A surface rich in alanine poses an awkward chemical problem: its methyl groups offer little to grip and no side-chain hydrogen bonds. The target here, a tail completion protein, presents such a helix, flanked by an exposed strand edge and a hydrophobic patch. The binder is a nanobody. All structures and binding effects described here are predictions, not experimental findings.

Target sequence: MAGTSRDTKALVMAALAAALPSTEVVSTVPYANGDPPDPLVLVIATGGQGQHHRVLSTGQVTIDSFAPTTGQAMRLALRVDAVINALVAGHDWPVTKVTGNAPAESPDPTITAARATATYQITTRNQP

Starting nanobody: ELQLVESGGGLVQAGGSLTVSCAASGFTISDYAMGWSRQAPGKERELVAAILSNGFILYADTVKGRFTISRDNAKNTLYLQMNSLKPEDTAMYYCAKYVVSEGRVTTYWGQGTQVTVSG

Co-folded model of the target and the binder:
Amino acid sequence: MAGTSRDTKALVMAALAAALPSTEVVSTVPYANGDPPDPLVLVIATGGQGQHHRVLSTGQVTIDSFAPTTGQAMRLALRVDAVINALVAGHDWPVTKVTGNAPAESPDPTITAARATATYQITTRNQP
Amino acid sequence: ELQLVESGGGLVQAGGSLTVSCAASGFTISDYAMGWSRQAPGKERELVAAILSNGFILYADTVKGRFTISRDNAKNTLYLQMNSLKPEDTAMYYCAKYVVSEGRVTTYWGQGTQVTVSG
Repeated sequence: MAGTSRDTKALVMAALAAALPSTEVVSTVPYANGDPPDPLVLVIATGGQGQHHRVLSTGQVTIDSFAPTTGQAMRLALRVDAVINALVAGHDWPVTKVTGNAPAESPDPTITAARATATYQITTRNQP
Repeated sequence: ELQLVESGGGLVQAGGSLTVSCAASGFTISDYAMGWSRQAPGKERELVAAILSNGFILYADTVKGRFTISRDNAKNTLYLQMNSLKPEDTAMYYCAKYVVSEGRVTTYWGQGTQVTVSG
């Protein structure tokens, strides 16, 4: 997929799936039919500045990590955090900046699985 | 029809080098995130290296500095050059294609090629 702010979610999902092969990575919430399967990572595009200065785009993703216990969910979220922060690479890579919050426990009272969440702003160079 | 065919595995002495290849057909490898994962007996499959569609490369910490992922778009082939091999690198090595579609990632795996490092 071509790298633009529109592709930020897809890039994040592919990176997470590669790094976490035992974990399902999704962008739609499956637990409308019950608790999410564990371990699971949900990636949601949540906005961002969009295209700016004609050469950069900033997208925002919110990433939820689900597991049976809060400790397990936080450990999964910390693995996610490591992957996302590693996306800032050398000069041939279009991701120029990653910022975000440390992962935090974020229980959902409607499900029994534990959840941890973090939000990241990812800035990329636009495609020519 | 989509195919991923790994080759180049074998027995190698500790400290040695080996290159494994993944010939892809049915799609253009530069359009997708591609990777190498490995699975040792009794262990979960783990990432070794990935190259994303935009060229970003990920390595597992255990292989950084020793392994190099690359692709040859003209041959539609993914490579993993493994140097300074250790017995703990012994595993079945799988080529992977990652497809993001319809709110999920679908992973397509090759059959694997065995790498055995004796020391």

Numbering runs sequentially along each chain, without an antibody numbering scheme. At the start, the binder's CDR2 loop covers target L11 and A15 on the helix, plus the patch around A86, L87 and P94. CDR3 meets the same helix and hydrogen-bonds to the target backbone at V25 and S27. Each variant is built on, and compared with, the reference, meaning the best design so far.

## Variant 1: V105Y

Binder V105, in CDR3, rests against target M13, A17 and V25 and shares a backbone hydrogen bond with V25. Tyrosine here is predicted to make the nanobody bind far worse. No reliable bound arrangement emerges, so there are no new contacts to inspect. The ring may simply be too large for the space between helix and strand. The starting design remains the reference.

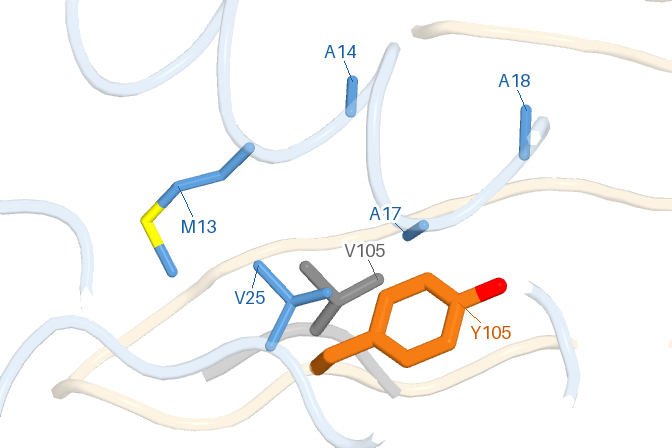
Binder V105Y near target M13, A17 and V25, with the old side chain gray, the new one orange and target residues blue. These views use one predicted model apiece and draw its polar contacts as dashes; the text follows the consensus of the predictions, so the two can differ.

## Variant 2: L52I

In CDR2, binder L52 touches target L11 and A15. The isoleucine variant comes out at about the same predicted affinity, and leucine stays. I52 keeps A15 and trades L11 for A14. Moving the branch point preserves size and hydrophobicity, which probably lets one helix contact substitute for another.

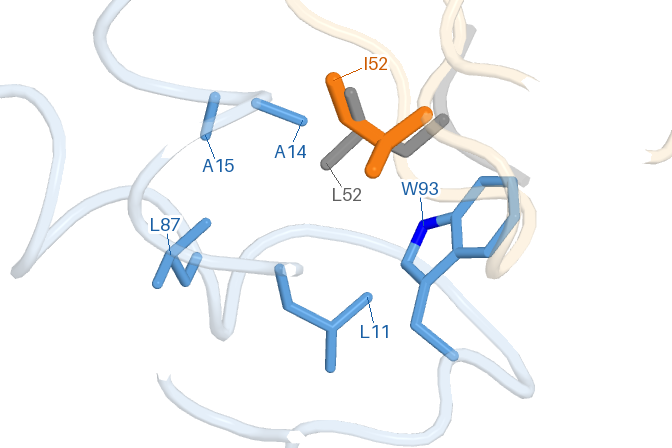
Binder L52I with target L11, A14 and A15.

## Variant 3: R104W

Binder R104, in CDR3, only grazes target M13, V25 and V26. In predicted binding, the R104W variant is impaired, and it is dropped. Tryptophan makes the same glancing contacts, while binder L52 loses target L11. A large hydrophobic ring generally pays off when it is buried, and this one seems to find nowhere to settle.

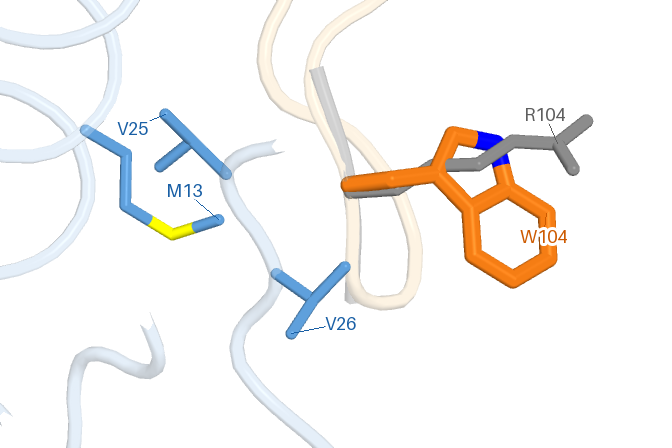
Binder R104W beside target M13, V25 and V26.

## Variant 4: Y98H

Binder Y98, early in CDR3, lies against target A17 and A18. Histidine is predicted to make the nanobody bind far better, and this variant becomes the reference. H98 touches only A18. In the binder's framework, W109 gains target P21 while L47 loses target A18. The smaller ring may let the nanobody seat more comfortably on the helix, a reminder to look beyond the mutated residue.

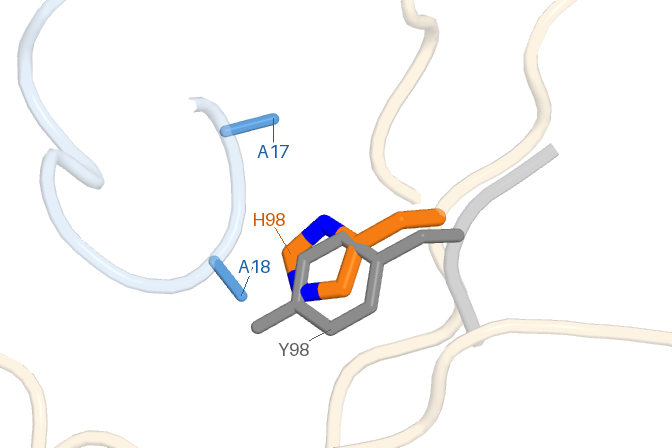
Binder Y98H against target A17 and A18.

## Variant 5: V105A

This mutation trims the binder valine that touches target M13, A17 and V25. The result is roughly level in predicted affinity, so V105 is retained. Alanine gives up the helix contacts but keeps both the packing and the backbone hydrogen bond with V25. Set beside the tyrosine result, this suggests that the position tolerates spare room much more readily than extra bulk.

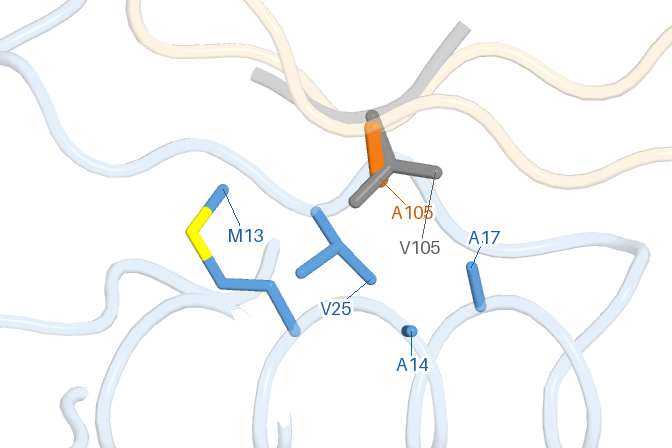
Binder V105A among target M13, A14, A17 and V25.

## Variant 6: L58F

Binder L58, in CDR2, sits on target A15. Modelled binding is impaired by phenylalanine, and the reference stands. F58 touches target A19 instead, and binder L52 loses target L11. The rigid ring apparently cannot take leucine's place, and may nudge the loop along the helix.

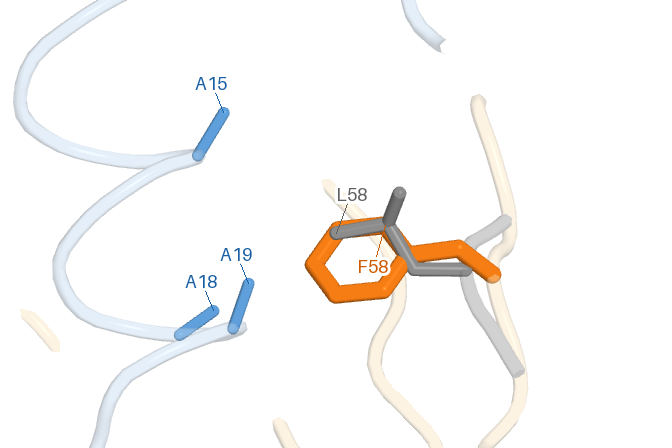
Binder L58F near target A15, A18 and A19.

## Variant 7: G103M

Binder G103, in CDR3, forms a backbone-to-backbone hydrogen bond with target S27. Methionine is expected to make the nanobody bind better, and it joins H98 in the reference. M103 keeps that bond, adds a further backbone hydrogen bond to S27 and touches target T28. Neighboring binder E102 also gains a backbone hydrogen bond to S27. The benefit could come from the added packing or from a loop better arranged for hydrogen bonding.

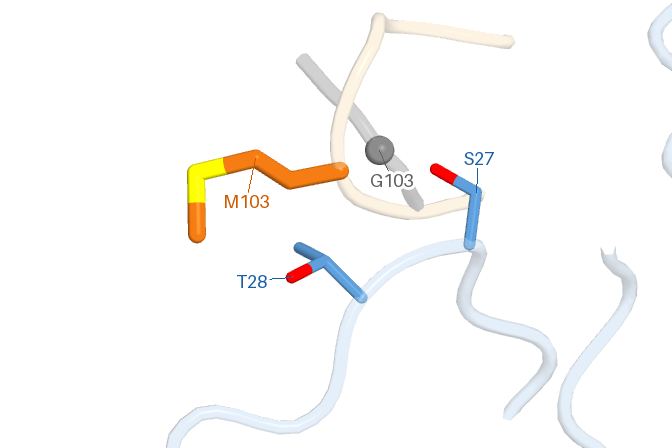
Binder G103M beside target S27 and T28.

## Variant 8: R104W

In the current reference, binder R104 forms a salt bridge with target E24 and leans on V26. Tryptophan, tried in this new setting, brings a loss in predicted affinity and is not kept. W104 retains V26 but cannot pair with the acidic E24. The lost charge may matter, although the salt bridge cannot be the whole explanation, since this mutation also hurts in variant 3, where there is none to break.

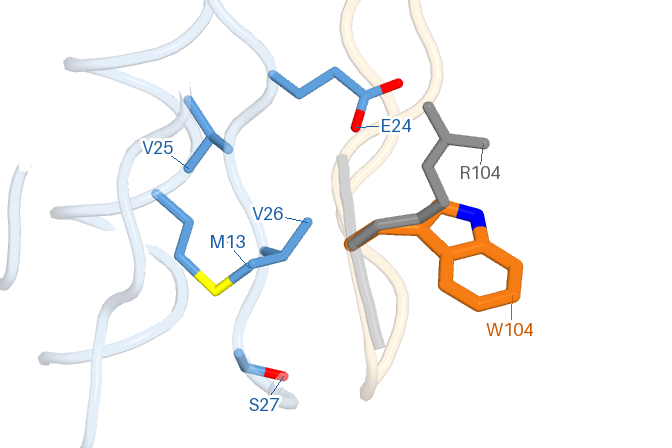
Binder R104W with target E24, V26 and S27.

## Variant 9: R104K

Lysine now replaces the same binder arginine, next to target E24 and V26. Computed binding is essentially unchanged, and arginine stays. K104 touches V26 but shows no salt bridge, so that particular pairing seems dispensable. A long, flexible, positive side chain near E24 may be enough.

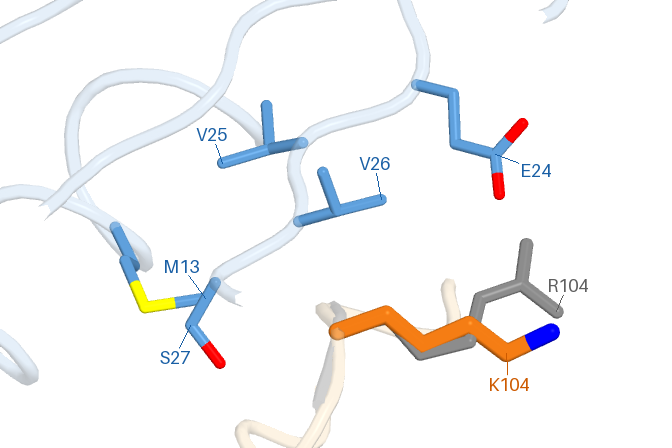
Binder R104K alongside target E24, V25 and V26.

## Variant 10: D31S

Binder D31, in CDR1, has no persistent contact with the target. The serine variant gives approximate parity in predicted affinity and is not carried forward. S31 also lacks a steady partner, so removing the negative charge probably changes little at the interface.

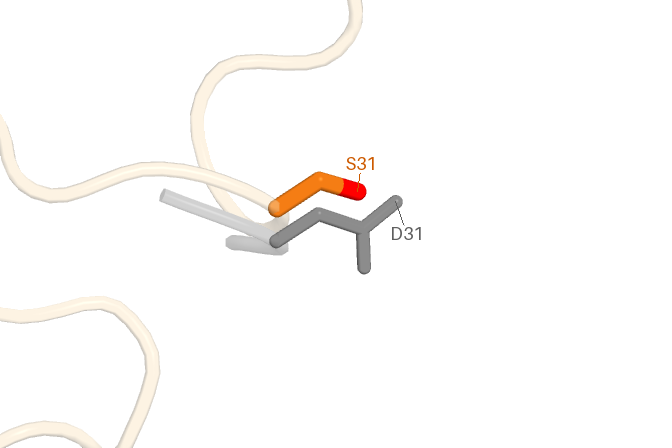
Binder D31S, with no target residue close enough to be drawn.

## Variant 11: R104N

Here asparagine replaces binder R104, the partner of target E24 and V26. Predicted affinity falls, leaving the reference as it is. N104 keeps V26 without a salt bridge, just as lysine does, so the contacts alone do not separate the two. A reading that fits tryptophan, lysine and asparagine together is that this position prefers a positive charge on a long, flexible chain.

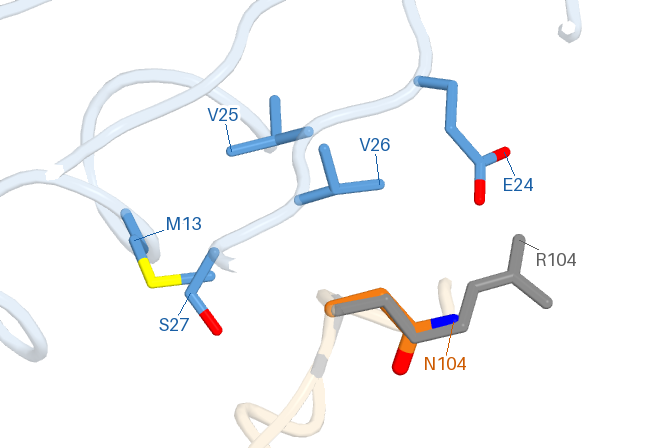
Binder R104N near target E24, V25 and V26.

## Variant 12: L52Y

Binder L52 now rests on target A14 and A15. With tyrosine, modelled binding is severely impaired, and the mutation is discarded. Y52 keeps both alanines and reaches target W93, but binder L58 loses A15. Since isoleucine is tolerated, the likely trouble is the larger ring or its polar hydroxyl disturbing the fit of CDR2 on the helix.

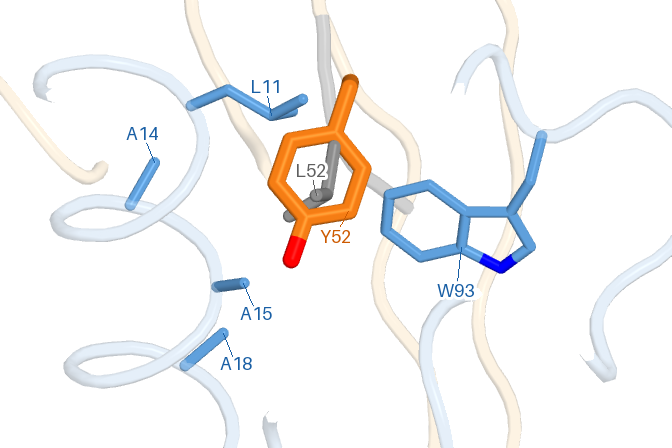
Binder L52Y among target A14, A15 and W93.

## Variant 13: F56V

Binder F56, in CDR2, currently contacts target L11, L87, P94 and V95. Valine is predicted to make the nanobody bind better, and it enters the reference alongside H98 and M103. V56 touches target L87, W93 and P94. Its neighbors gain as well: binder I57 meets target W93, and binder L58 meets target A86. A smaller hydrophobic side chain plausibly lets this whole stretch lie closer to the patch.

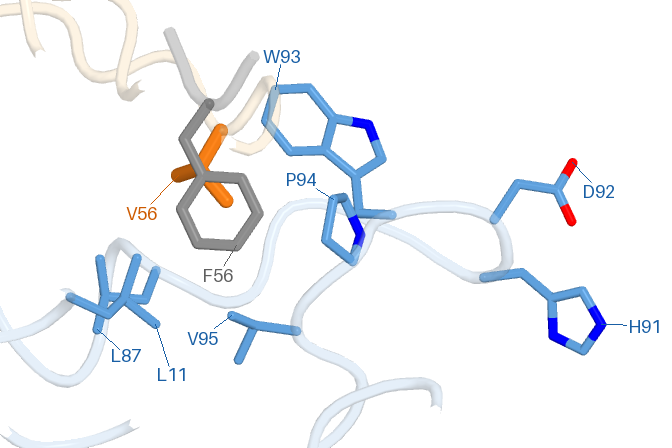
Binder F56V with target L11, L87, W93, P94 and V95.

## Variant 14: V105M

Binder V105 still packs against target M13, A17 and V25. Lengthening it to methionine causes a large loss in predicted affinity, so valine remains. M105 preserves those contacts and the backbone hydrogen bond and adds target A14, while binder H98 gains target A17. The contacts do not explain the loss. Crowding between helix and strand is a reasonable inference, given that tyrosine also fares badly and alanine is tolerated.

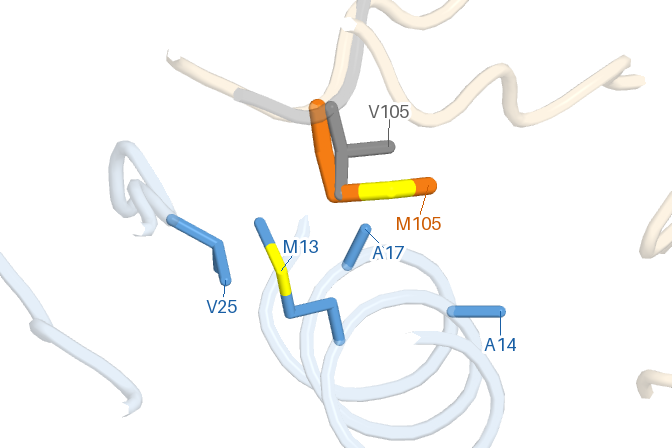
Binder V105M among target M13, A14, A17 and V25.

## Variant 15: I57T

Binder I57, in CDR2, lies against target W93. Predicted binding is about unchanged with threonine, and isoleucine is retained. T57 still touches W93. Both side chains branch at the beta carbon, so that shared shape may suffice despite the added polarity.

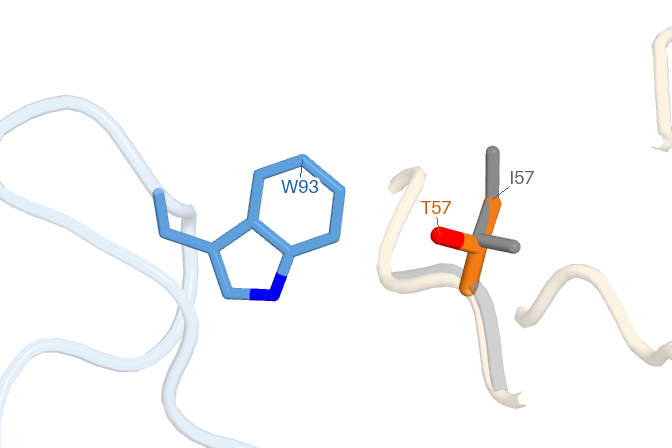
Binder I57T beside target W93.

## Variant 16: M103G

This mutation restores the original glycine at binder position 103, where methionine now shows only the backbone-to-backbone hydrogen bond with target S27. The nanobody is predicted to bind about as well as before, and the reference keeps M103. Glycine preserves that bond, although binder E102 loses its own to S27, and binder L52 and I57 lose target A14 and W93, respectively. The contacts do not explain why these losses cost so little. Methionine no longer touches target T28 in this reference, so its earlier advantage may depend on the surrounding design.

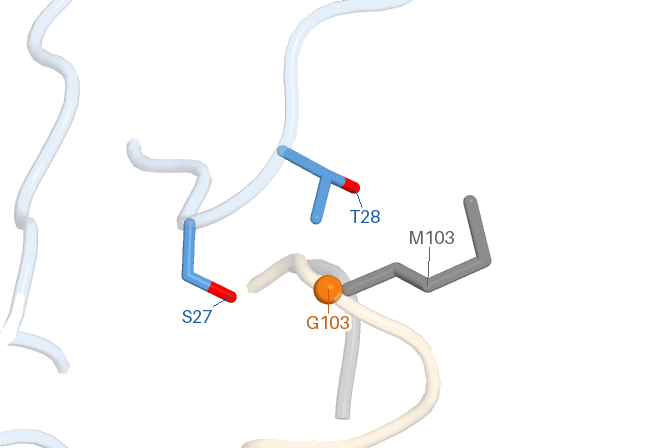
Binder M103G next to target S27 and T28.

## The resulting design

The best design overall is F56V+Y98H+G103M. It is predicted to bind far better than the starting nanobody, and its interface is modelled with confidence.

Final nanobody: ELQLVESGGGLVQAGGSLTVSCAASGFTISDYAMGWSRQAPGKERELVAAILSNGVILYADTVKGRFTISRDNAKNTLYLQMNSLKPEDTAMYYCAKHVVSEMRVTTYWGQGTQVTVSG

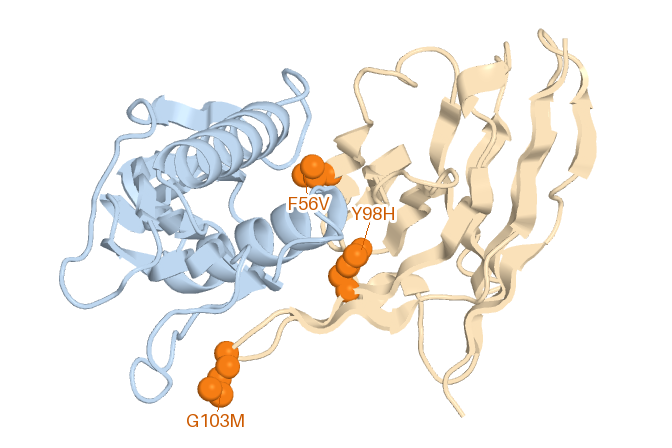
The whole final complex, with the target pale blue, the binder pale orange and the side chains changed by F56V+Y98H+G103M as orange spheres.

Along the target's alanine-rich helix, the predictions favor modestly sized side chains. Binder L52, L58, V100 and V105 supply aliphatic packing, with isoleucine acceptable at 52 and alanine at 105, and histidine is strongly preferred to tyrosine at 98. Against the target patch of L87, W93 and P94, valine suits binder position 56 better than phenylalanine, and 57 accepts isoleucine or threonine. The binder's framework extends the interface, with L47 on target A19, and R45 and W109 on target P21.

Along the strand edge, the favored designs keep backbone hydrogen bonds from binder 103 and 105 to target S27 and V25, with either methionine or glycine serving at 103 in the final setting. Binder position 104 does best with arginine or lysine near target E24. Binder E102 forms a salt bridge with target R6, though no variant tests its worth.

The predictions argue against tryptophan or asparagine at binder 104 and, above all, against extra bulk facing the helix: tyrosine at 52, tyrosine or methionine at 105 and, less severely, phenylalanine at 58. They favor compact side chains that leave both loops room to lie against the target.